# Minibinder variants against an NAD(P)-binding domain-containing protein

The target was an NAD(P)-binding domain-containing protein from Penicillium.

Target sequence: MASLSSPLRVVLCGRTTAIGKPVAEALLPDYEVIHFIQTNEAVLAELPHLLAGRDPQAANANDVGSHDYSHPARAVIFGRGYELEDIEKFRKAAAGSAADPVAWIVGDPAKKIDMSGPPPGPGYARVAADLARTKLEEWKASGAEKDEVYMY

Starting binder sequence: MTIFERLEEIMARLKEQYNRLRQKPNLTLRQLQILADLEEAYFEAVYFHMFAAQAQRAGDTEAFNAIAAAAEEHLQEADEFIEENRHQ

Predicted starting complex, target first:
């Protein structure tokens, strides 16, 4: 079994840097977000390159992530604002790009949250990062031998 | 209205629409995706508000102006999303 690097390089797909930046920070040190993608078009254009160990082949749209493309991403984390149908299109478009298995961490649209109280103090980003981390740890514990989709 | 007041207003509108939609019986997959989008938009506004307040307290005018500009884009997008889905 090939060992996984530490930190594990990941791509984060979200809509705004306001959430993406603190999520990327909260995933450190174990998971390094190398690139943050904000639109469906950019996911289609950039993700195959990042999984192949190449730079995104486009100008960086934001300053989130290390922008260190010396190693391929081994996981992709999608914010809950990405639709499952679109994510499946992204997976198909990127099929065959990675040399090694990739984990796909996606939102579960059936999961509801309680928004009846005041805004939380610790922040949504830390909770989101912890949920994604838990799924990545599950994938690693399974041996990381196959492409898998985990829902959080 | 200040950027803070506008963010607080959009947060309240997103929360109201989210809570109204979640209470409906037999939600479709589309409606569940709308709930996820409302959730994300709400927390984005919370973070813009927090970051703008932090920059203001630090006297960091450059950071504040950058955050406020991004928040303006978010406010417009959230308002449009609310309108597009108000009948859901």
């Amino acid at each position: 079994m090939a060992s996984l690097s530490s930190p594990l390089r990941v791509v984060l797909c979200g809509r705004t840097t306001a959430i993406g930046k603190p999520v990327a920070e909260a995933l450190l040190p174990d998971y390094e977000v190398i690139h943050f993608i904000q639109t469906n078009e950019a996911v289609l254009a950039e993700l195959p390159h990042l999984l192949a160990g190449r730079d995104p082949q486009a100008a960086n749209a934001n300053d989130v992530g290390s922008h260190d493309y010396s190693h391929p991403a081994r996981a992709v984390i999608f914010g809950r604002g990405y639709e499952l149908e679109d994510i499946e299109k992204f997976r198909k478009a990127a099929a065959g790009s990675a040399a090694d298995p990739v984990a796909w961490i996606v939102g579960d649209p059936a999961k509801k949250i309680d928004m009846s109280g005041p805004p939380p103090g610790p922040g949504y980003a830390r909770v989101a990062a912890d949920l994604a981390r838990t799924k990545l740890e599950e994938w690693k514990a399974s041996g990381a031998e196959k492409d898998e989709v985990y829902m959080y | 209205m200040t950027i803070f007041e506008r963010l607080e207003e959009i947060m309240a509108r997103l929360k109201e629409q989210y809570n109204r939609l979640r209470q409906k019986p037999n939600l479709t997959l589309r409606q569940l995706q709308i709930l996820a989008d409302l959730e994300e938009a709400y927390f984005e506004a919370v973070y813009f508000h927090m970051f703008a307040a932090q920059a203001q307290r630090a006297g960091d005018t450059e950071a504040f102006n950058a955050i406020a500009a991004a928040a303006e884009e978010h406010l417009q997008e959230a308002d449009e999303f609310i309108e597009e889905n108000r009948h859901q």

All structures and binding outcomes described here were computational predictions, not measurements.

## Step 1: N19T+E39I

With N19T+E39I, the modelled interaction got much weaker than that of the starting design, the first reference (the best design so far). Binder E39, in helix 2, had formed a salt bridge with target R80, hydrogen-bonded to target Y124 and rested against target I113. Binder N19, in helix 1, had only grazed target M115 and S116. The variant could not be placed reliably on the target. Isoleucine can make neither polar contact of E39, a plausible cause, although the two substitutions were not tested separately.

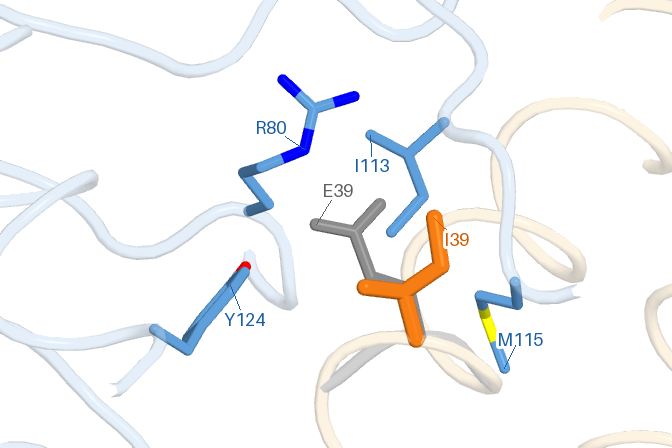
E39I overlaid on the reference pose near target R80, I113, M115 and Y124, with the old side chain gray, the new one orange and target residues blue. Only one of the repeated predictions is pictured each time, with dashes for its possible hydrogen bonds; the text goes by what most predictions agree on, which may be fewer bonds.

## Step 2: V46L

V46L was expected to make a far weaker binder than the reference. Binder V46, in helix 2, had made only glancing contact with target P119, yet with leucine there was no dependable binding pose. So light a contact does not explain the loss, though there may have been too little room for a longer side chain.

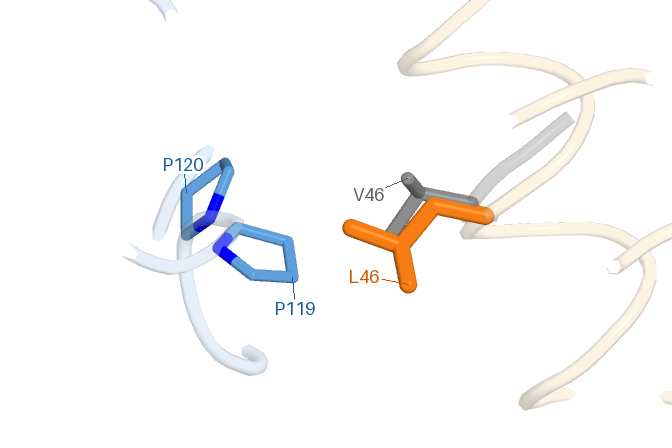
V46L beside target P119 and P120.

## Step 3: E39D+E44K

The pair E39D+E44K greatly weakened the modelled interaction. In the reference, binder E39 reached target R80 and Y124, while binder E44, further along helix 2, hydrogen-bonded to target T16 and lay against T16 and I19. Aspartate keeps the charge but shortens the reach, and lysine reverses the charge and cannot accept a hydrogen bond with its side chain. Either change could have accounted for the variant's uncertain placement.

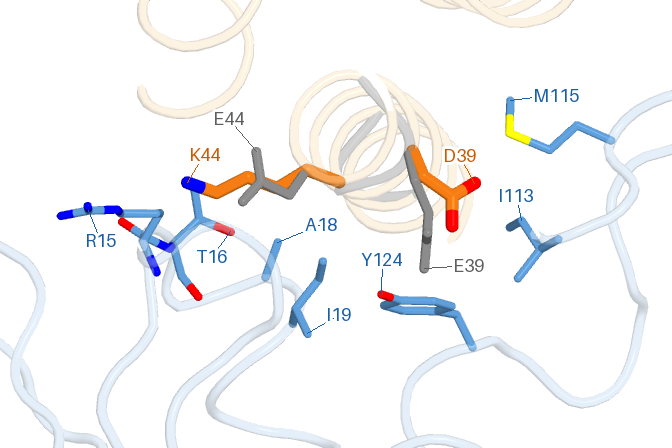
E39D+E44K overlaid on the reference pose, with target R15, T16, A18, I19, I113, M115 and Y124.

## Step 4: E40Q+F43W

A much weaker binder was predicted for E40Q+F43W, both in helix 2. Binder F43 had nestled among target I113, P120 and Y124, and binder E40 had touched target R15 and hydrogen-bonded to the backbone of target G81. No convincing complex emerged for the variant. Tryptophan may have overfilled the phenylalanine's site, or glutamine may have removed a useful negative charge beside the arginine.

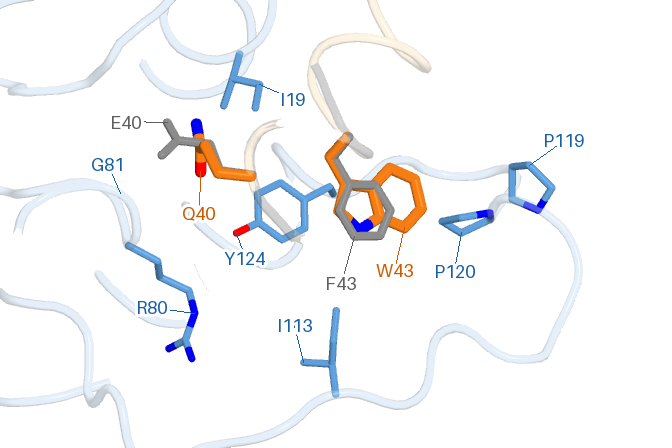
E40Q+F43W overlaid on the reference pose, with target I19, R80, G81, I113, P119, P120 and Y124.

## Step 5: Y42F

Y42F made the modelled interaction far weaker. The tyrosine, in binder helix 2, had lain against target M115 and P119, and the phenylalanine variant had no well-defined position on the target. The ring was retained, which suggests that the hydroxyl mattered. However, no hydrogen bond from it to the target had been seen, so the contacts left this result unexplained.

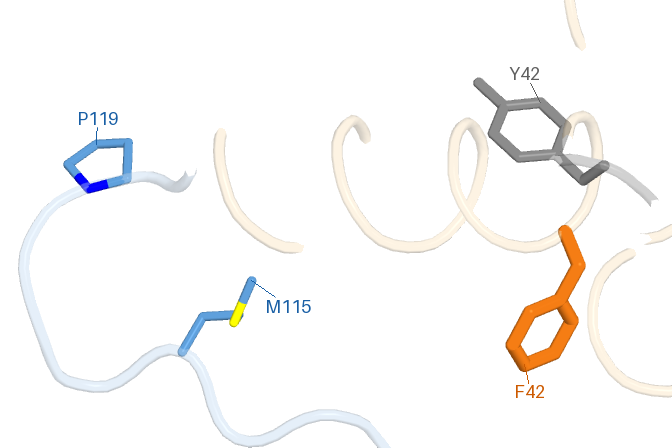
Y42F next to target M115 and P119.

## Step 6: K15E+L27A

The K15E+L27A variant was expected to bind much more weakly, so the starting design remained the reference. Binder K15, in helix 1, had hydrogen-bonded to the backbone of target M115 and G117 and run alongside M115 and S116. Binder L27, in a loop, had merely brushed target K112. The variant lacked a trustworthy pose. Glutamate cannot donate hydrogen bonds to backbone carbonyls as lysine does, making K15E a reasonable suspect, but an effect of L27A could not be excluded.

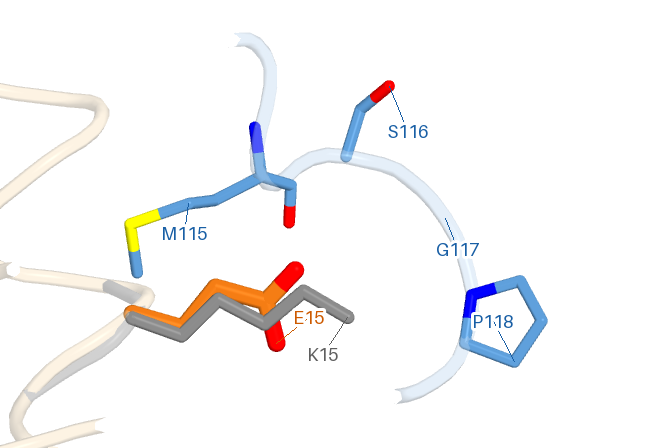
K15E overlaid on the reference pose, with target M115, S116, G117 and P118.

## Step 7: A70E

A70E strengthened the modelled interaction and was carried forward into a new reference. Alanine at this position in binder helix 3 had made no lasting contact with the target. Glutamate reached target T17, resting against it and hydrogen-bonding to both its side chain and its backbone. The longer, polar side chain probably helped by adding an attachment point. Elsewhere, binder F48 gained contact with target T16, while binder R22 lost its salt bridge to target D114.

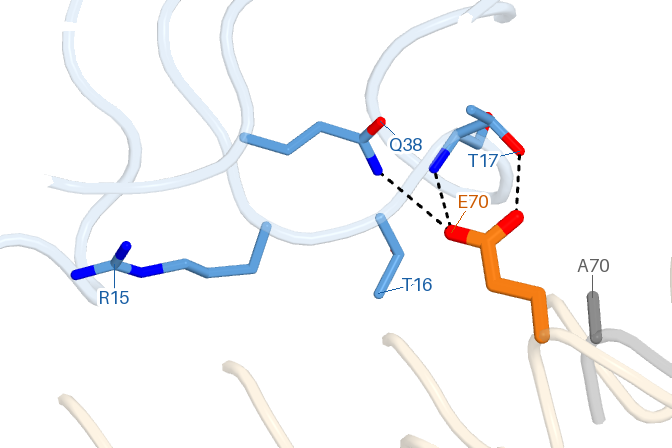
A70E with target R15, T16, T17 and Q38.

## Step 8: F48I

F48I left the modelled interaction about the same and was not kept. In the reference, binder F48 in helix 2 lay against target T16 and A18, whereas isoleucine only skimmed A18. The hydrogen bond from binder E40 to the backbone of target G81 also disappeared. The aromatic ring apparently contributed little despite sitting at the interface.

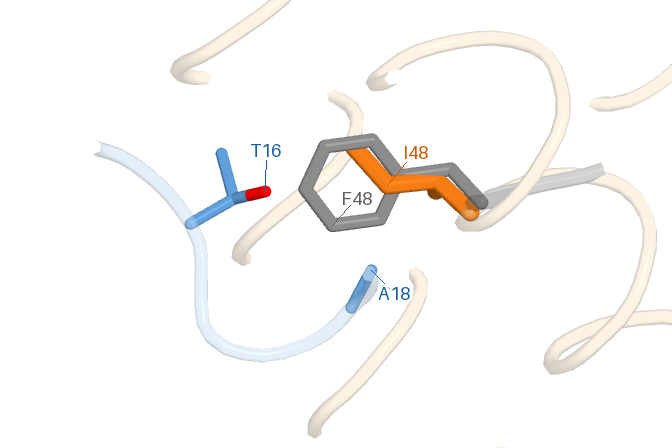
F48I beside target T16 and A18.

## Step 9: F48G

With F48G, the design was expected to bind about as well as the reference, which stayed in place. Glycine gave up the ring's packing against target T16 and A18, keeping only a faint contact with A18. Binder M11 gained contact with target P119 and binder E70 a hydrogen bond to target T16, while binder E40 lost its bond to target G81. Tolerance of glycine supported the view that the ring was dispensable, though the new contacts may have compensated.

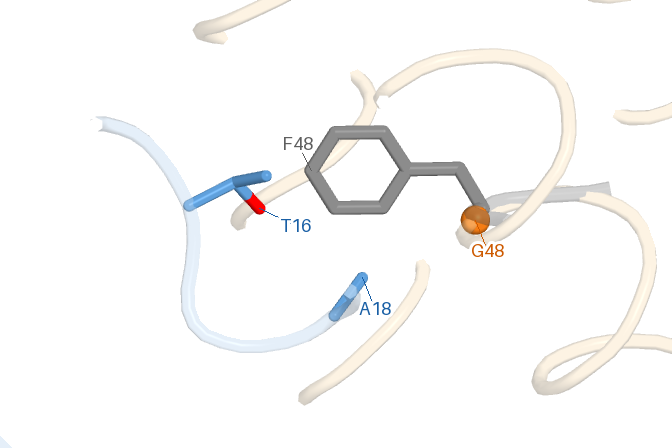
F48G beside target T16 and A18.

## Step 10: L35M+F48R

L35M+F48R was expected to give a stronger binder, and both substitutions joined A70E in the reference. In helix 2, binder L35 had had no consistent target partner, whereas methionine lay against target K112. Binder R48 retained the phenylalanine's contact with target A18 but not with T16.

Binder R22 and E40 gained packing against target D114 and R15, respectively, and binder D37 no longer sat near the like charge of target E83. Against this, binder L32 lost contact with target A110 and binder E39 its salt bridge to target R80. The flexible methionine's reach or the eased repulsion may have helped, but neither substitution could be credited alone.

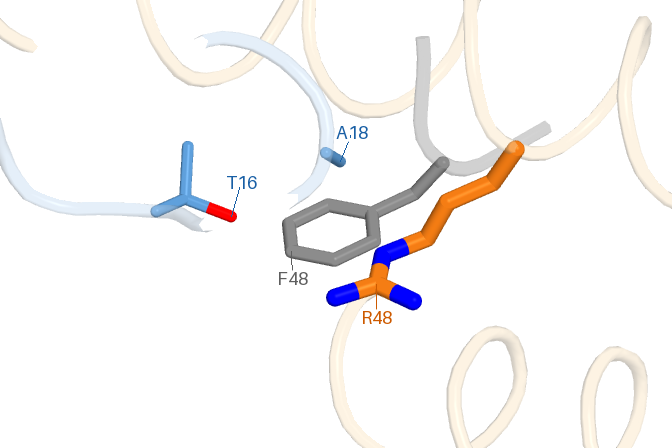
F48R beside target T16 and A18.

## Step 11: E40H

The modelled interaction became much weaker with E40H. Binder E40 had rested against target R15, and with histidine the binder could no longer be positioned with confidence. A flexible, negatively charged side chain plausibly suits this arginine better than a mostly neutral ring. That reading also fits step 4, where E40Q removed the charge, albeit alongside another substitution.

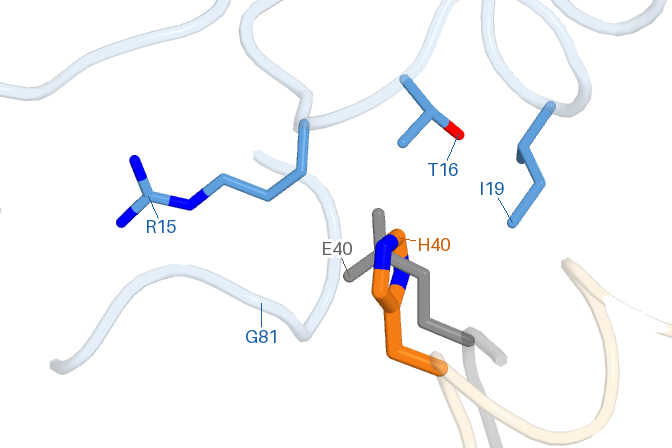
E40H with target R15, T16, I19 and G81.

## Step 12: E44L+R48Y

E44L+R48Y produced what was expected to be a far weaker binder. Binder E44 had touched and hydrogen-bonded to target T16, and binder R48 had lain against target A18. The variant's placement was unreliable. Since position 48 had accepted very different residues, leucine's inability to bond to the threonine seemed the likelier cause, although tyrosine was not tested alone.

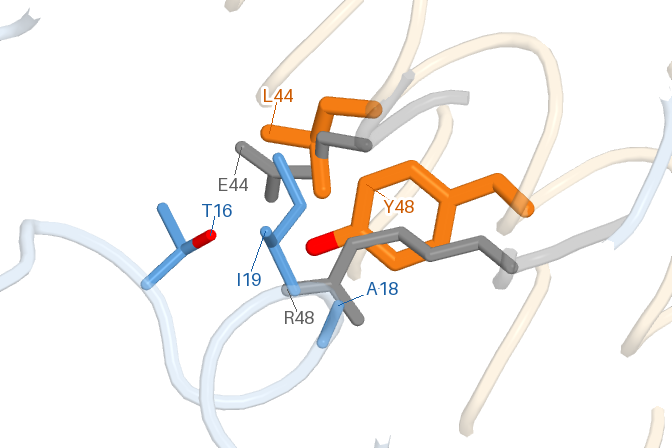
E44L+R48Y with target T16, A18 and I19.

## Step 13: R22A+D37Q

After R22A+D37Q the modelled interaction got stronger, and this variant became the reference. Binder R22, in helix 1, had hydrogen-bonded to the backbone of target I113 and touched target D114, while alanine only grazed target K112. In helix 2, binder D37 had lacked a steady contact, but glutamine settled against target G81 and hydrogen-bonded to its backbone and to target E83.

Binder L32 regained target A110, binder E39 recovered its salt bridge to target R80, and binder Q33 bonded to the backbone of target L84. A neutral amide probably suits the acidic E83 better than a carboxylate does, though the share owed to R22A remained unknown.

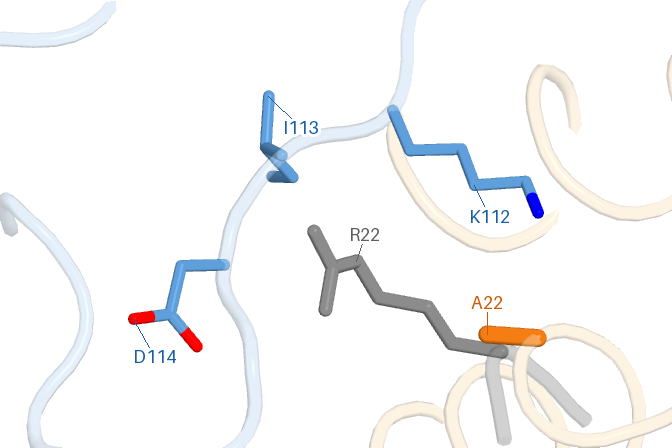
R22A with target K112, I113 and D114.

## Step 14: L29A+R48A

Predicted binding was essentially unchanged by L29A+R48A, and neither substitution was retained. Binder L29, early in helix 2, had touched target P109, which alanine did not reach. Binder R48 had hydrogen-bonded to target T16 and lain against A18, and alanine kept only a trace of the latter contact.

Nearby contacts shifted both ways. Among them, binder A36 picked up target P109 and binder E40 met target R80, while binder Q33 and Q37 lost hydrogen bonds to target L84 and E83. Both trimmed side chains seemed dispensable, perhaps because other residues compensated.

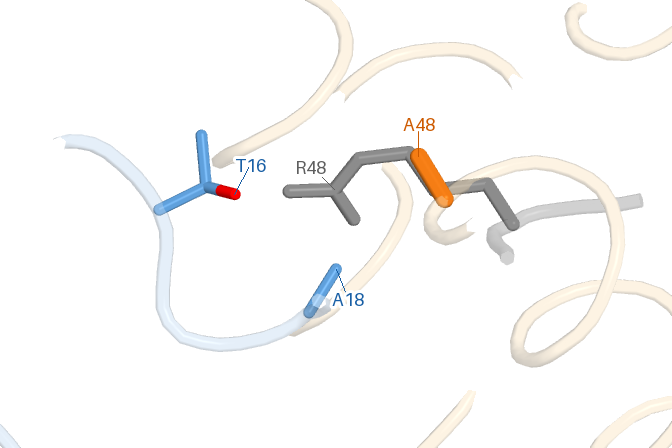
R48A beside target T16 and A18.

## Step 15: M35L+E77R

M35L+E77R was expected to bind much like the reference, which was left as it was. Leucine at binder position 35 lay against target K112 just as methionine had, and the backbone of binder A22 gained a hydrogen bond to that lysine. Binder position 77, in helix 3, made no persistent target contact with either charge. Methionine therefore did not appear to be specifically required in this background.

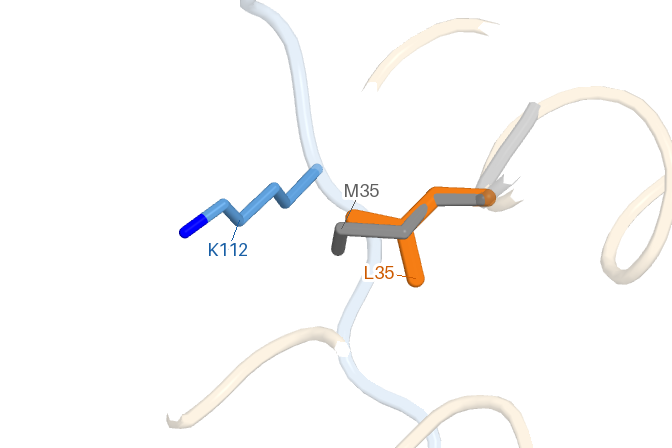
M35L next to target K112.

## Step 16: E44N

E44N weakened the modelled interaction. Asparagine at this binder position still touched target T16 but did not reproduce the glutamate's hydrogen bond to it. This single substitution suggested that the reach or charge of glutamate mattered here, in agreement with the losses seen when lysine and leucine were introduced as parts of pairs.

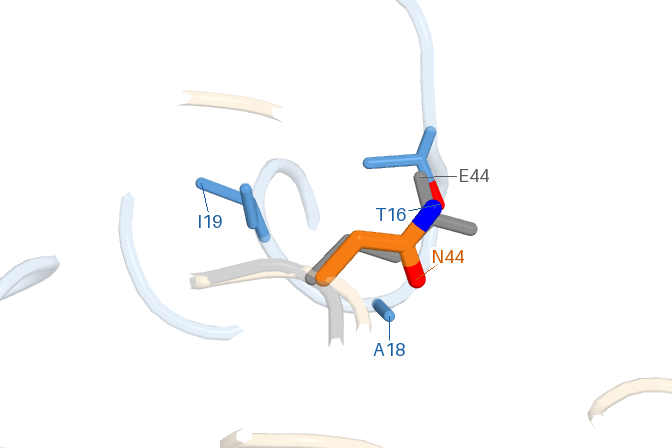
E44N with target T16, A18 and I19.

## Step 17: L27F+Q33I

L27F+Q33I was expected to be a much weaker binder. In the binder loop, phenylalanine made fuller contact with target K112 than leucine had. In helix 2, isoleucine kept the glutamine's contact with target E83 but lost its hydrogen bond to the backbone of target L84. Binder L29 also parted from target P109, and binder Q37 lost its bond to target E83. A branched, nonpolar residue may have disrupted this polar patch, though L27F could also have contributed.

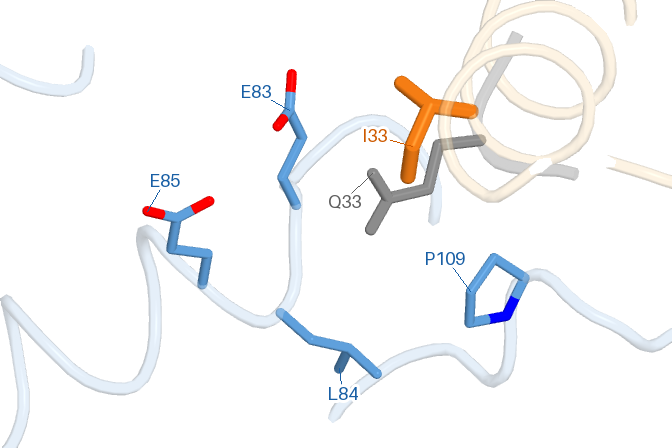
Q33I with target E83, L84, E85 and P109.

## The best design

The step 13 variant, carrying R22A+L35M+D37Q+F48R+A70E, was the best overall. It was expected to be a far stronger binder than the starting design, and its interface was modelled with confidence.

Final binder sequence: MTIFERLEEIMARLKEQYNRLAQKPNLTLRQLQIMAQLEEAYFEAVYRHMFAAQAQRAGDTEAFNAIAAEAEEHLQEADEFIEENRHQ

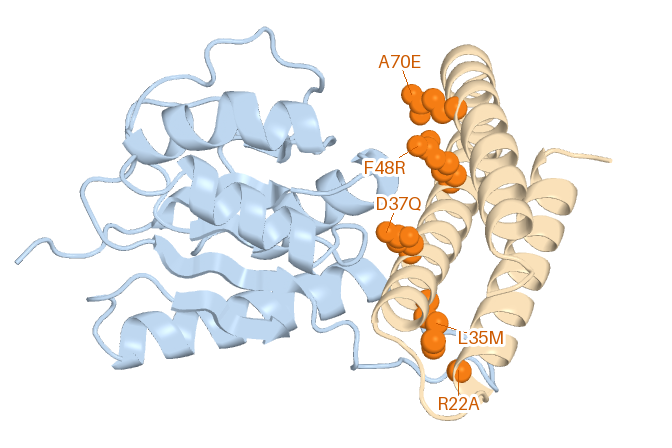
The final complex, with the target pale blue, the binder pale orange and side chains that differ from the start as orange spheres.

## What the target wants from a binder

The predictions favored an interface carried by binder helix 2, with glutamates at position 39 for target R80 and Y124, at 40 for target R15 and G81, and at 44 for target T16. Neutral, hydrogen-bonding glutamines at binder positions 33 and 37 suited the patch around target G81, E83 and L84. A glutamate at binder position 70 helped when introduced, although its contact with target T17 was not a steady feature of the final model.

Along the target's proline-rich stretch from I113 to Y124, the predictions favored binder Y42, F43 and a compact V46, with binder K15 donating a hydrogen bond to the target backbone. Binder Y18 and Y47 also combined packing with backbone hydrogen bonds, but were never varied. Binder position 48 was permissive, and position 35 accepted methionine or leucine.

The predictions disfavored lengthening binder V46, removing the hydroxyl of Y42, and replacing E40 or E44. On the less direct evidence of paired substitutions, they also argued against shortening or neutralizing binder E39, enlarging F43, reversing the charge of K15 and making Q33 nonpolar.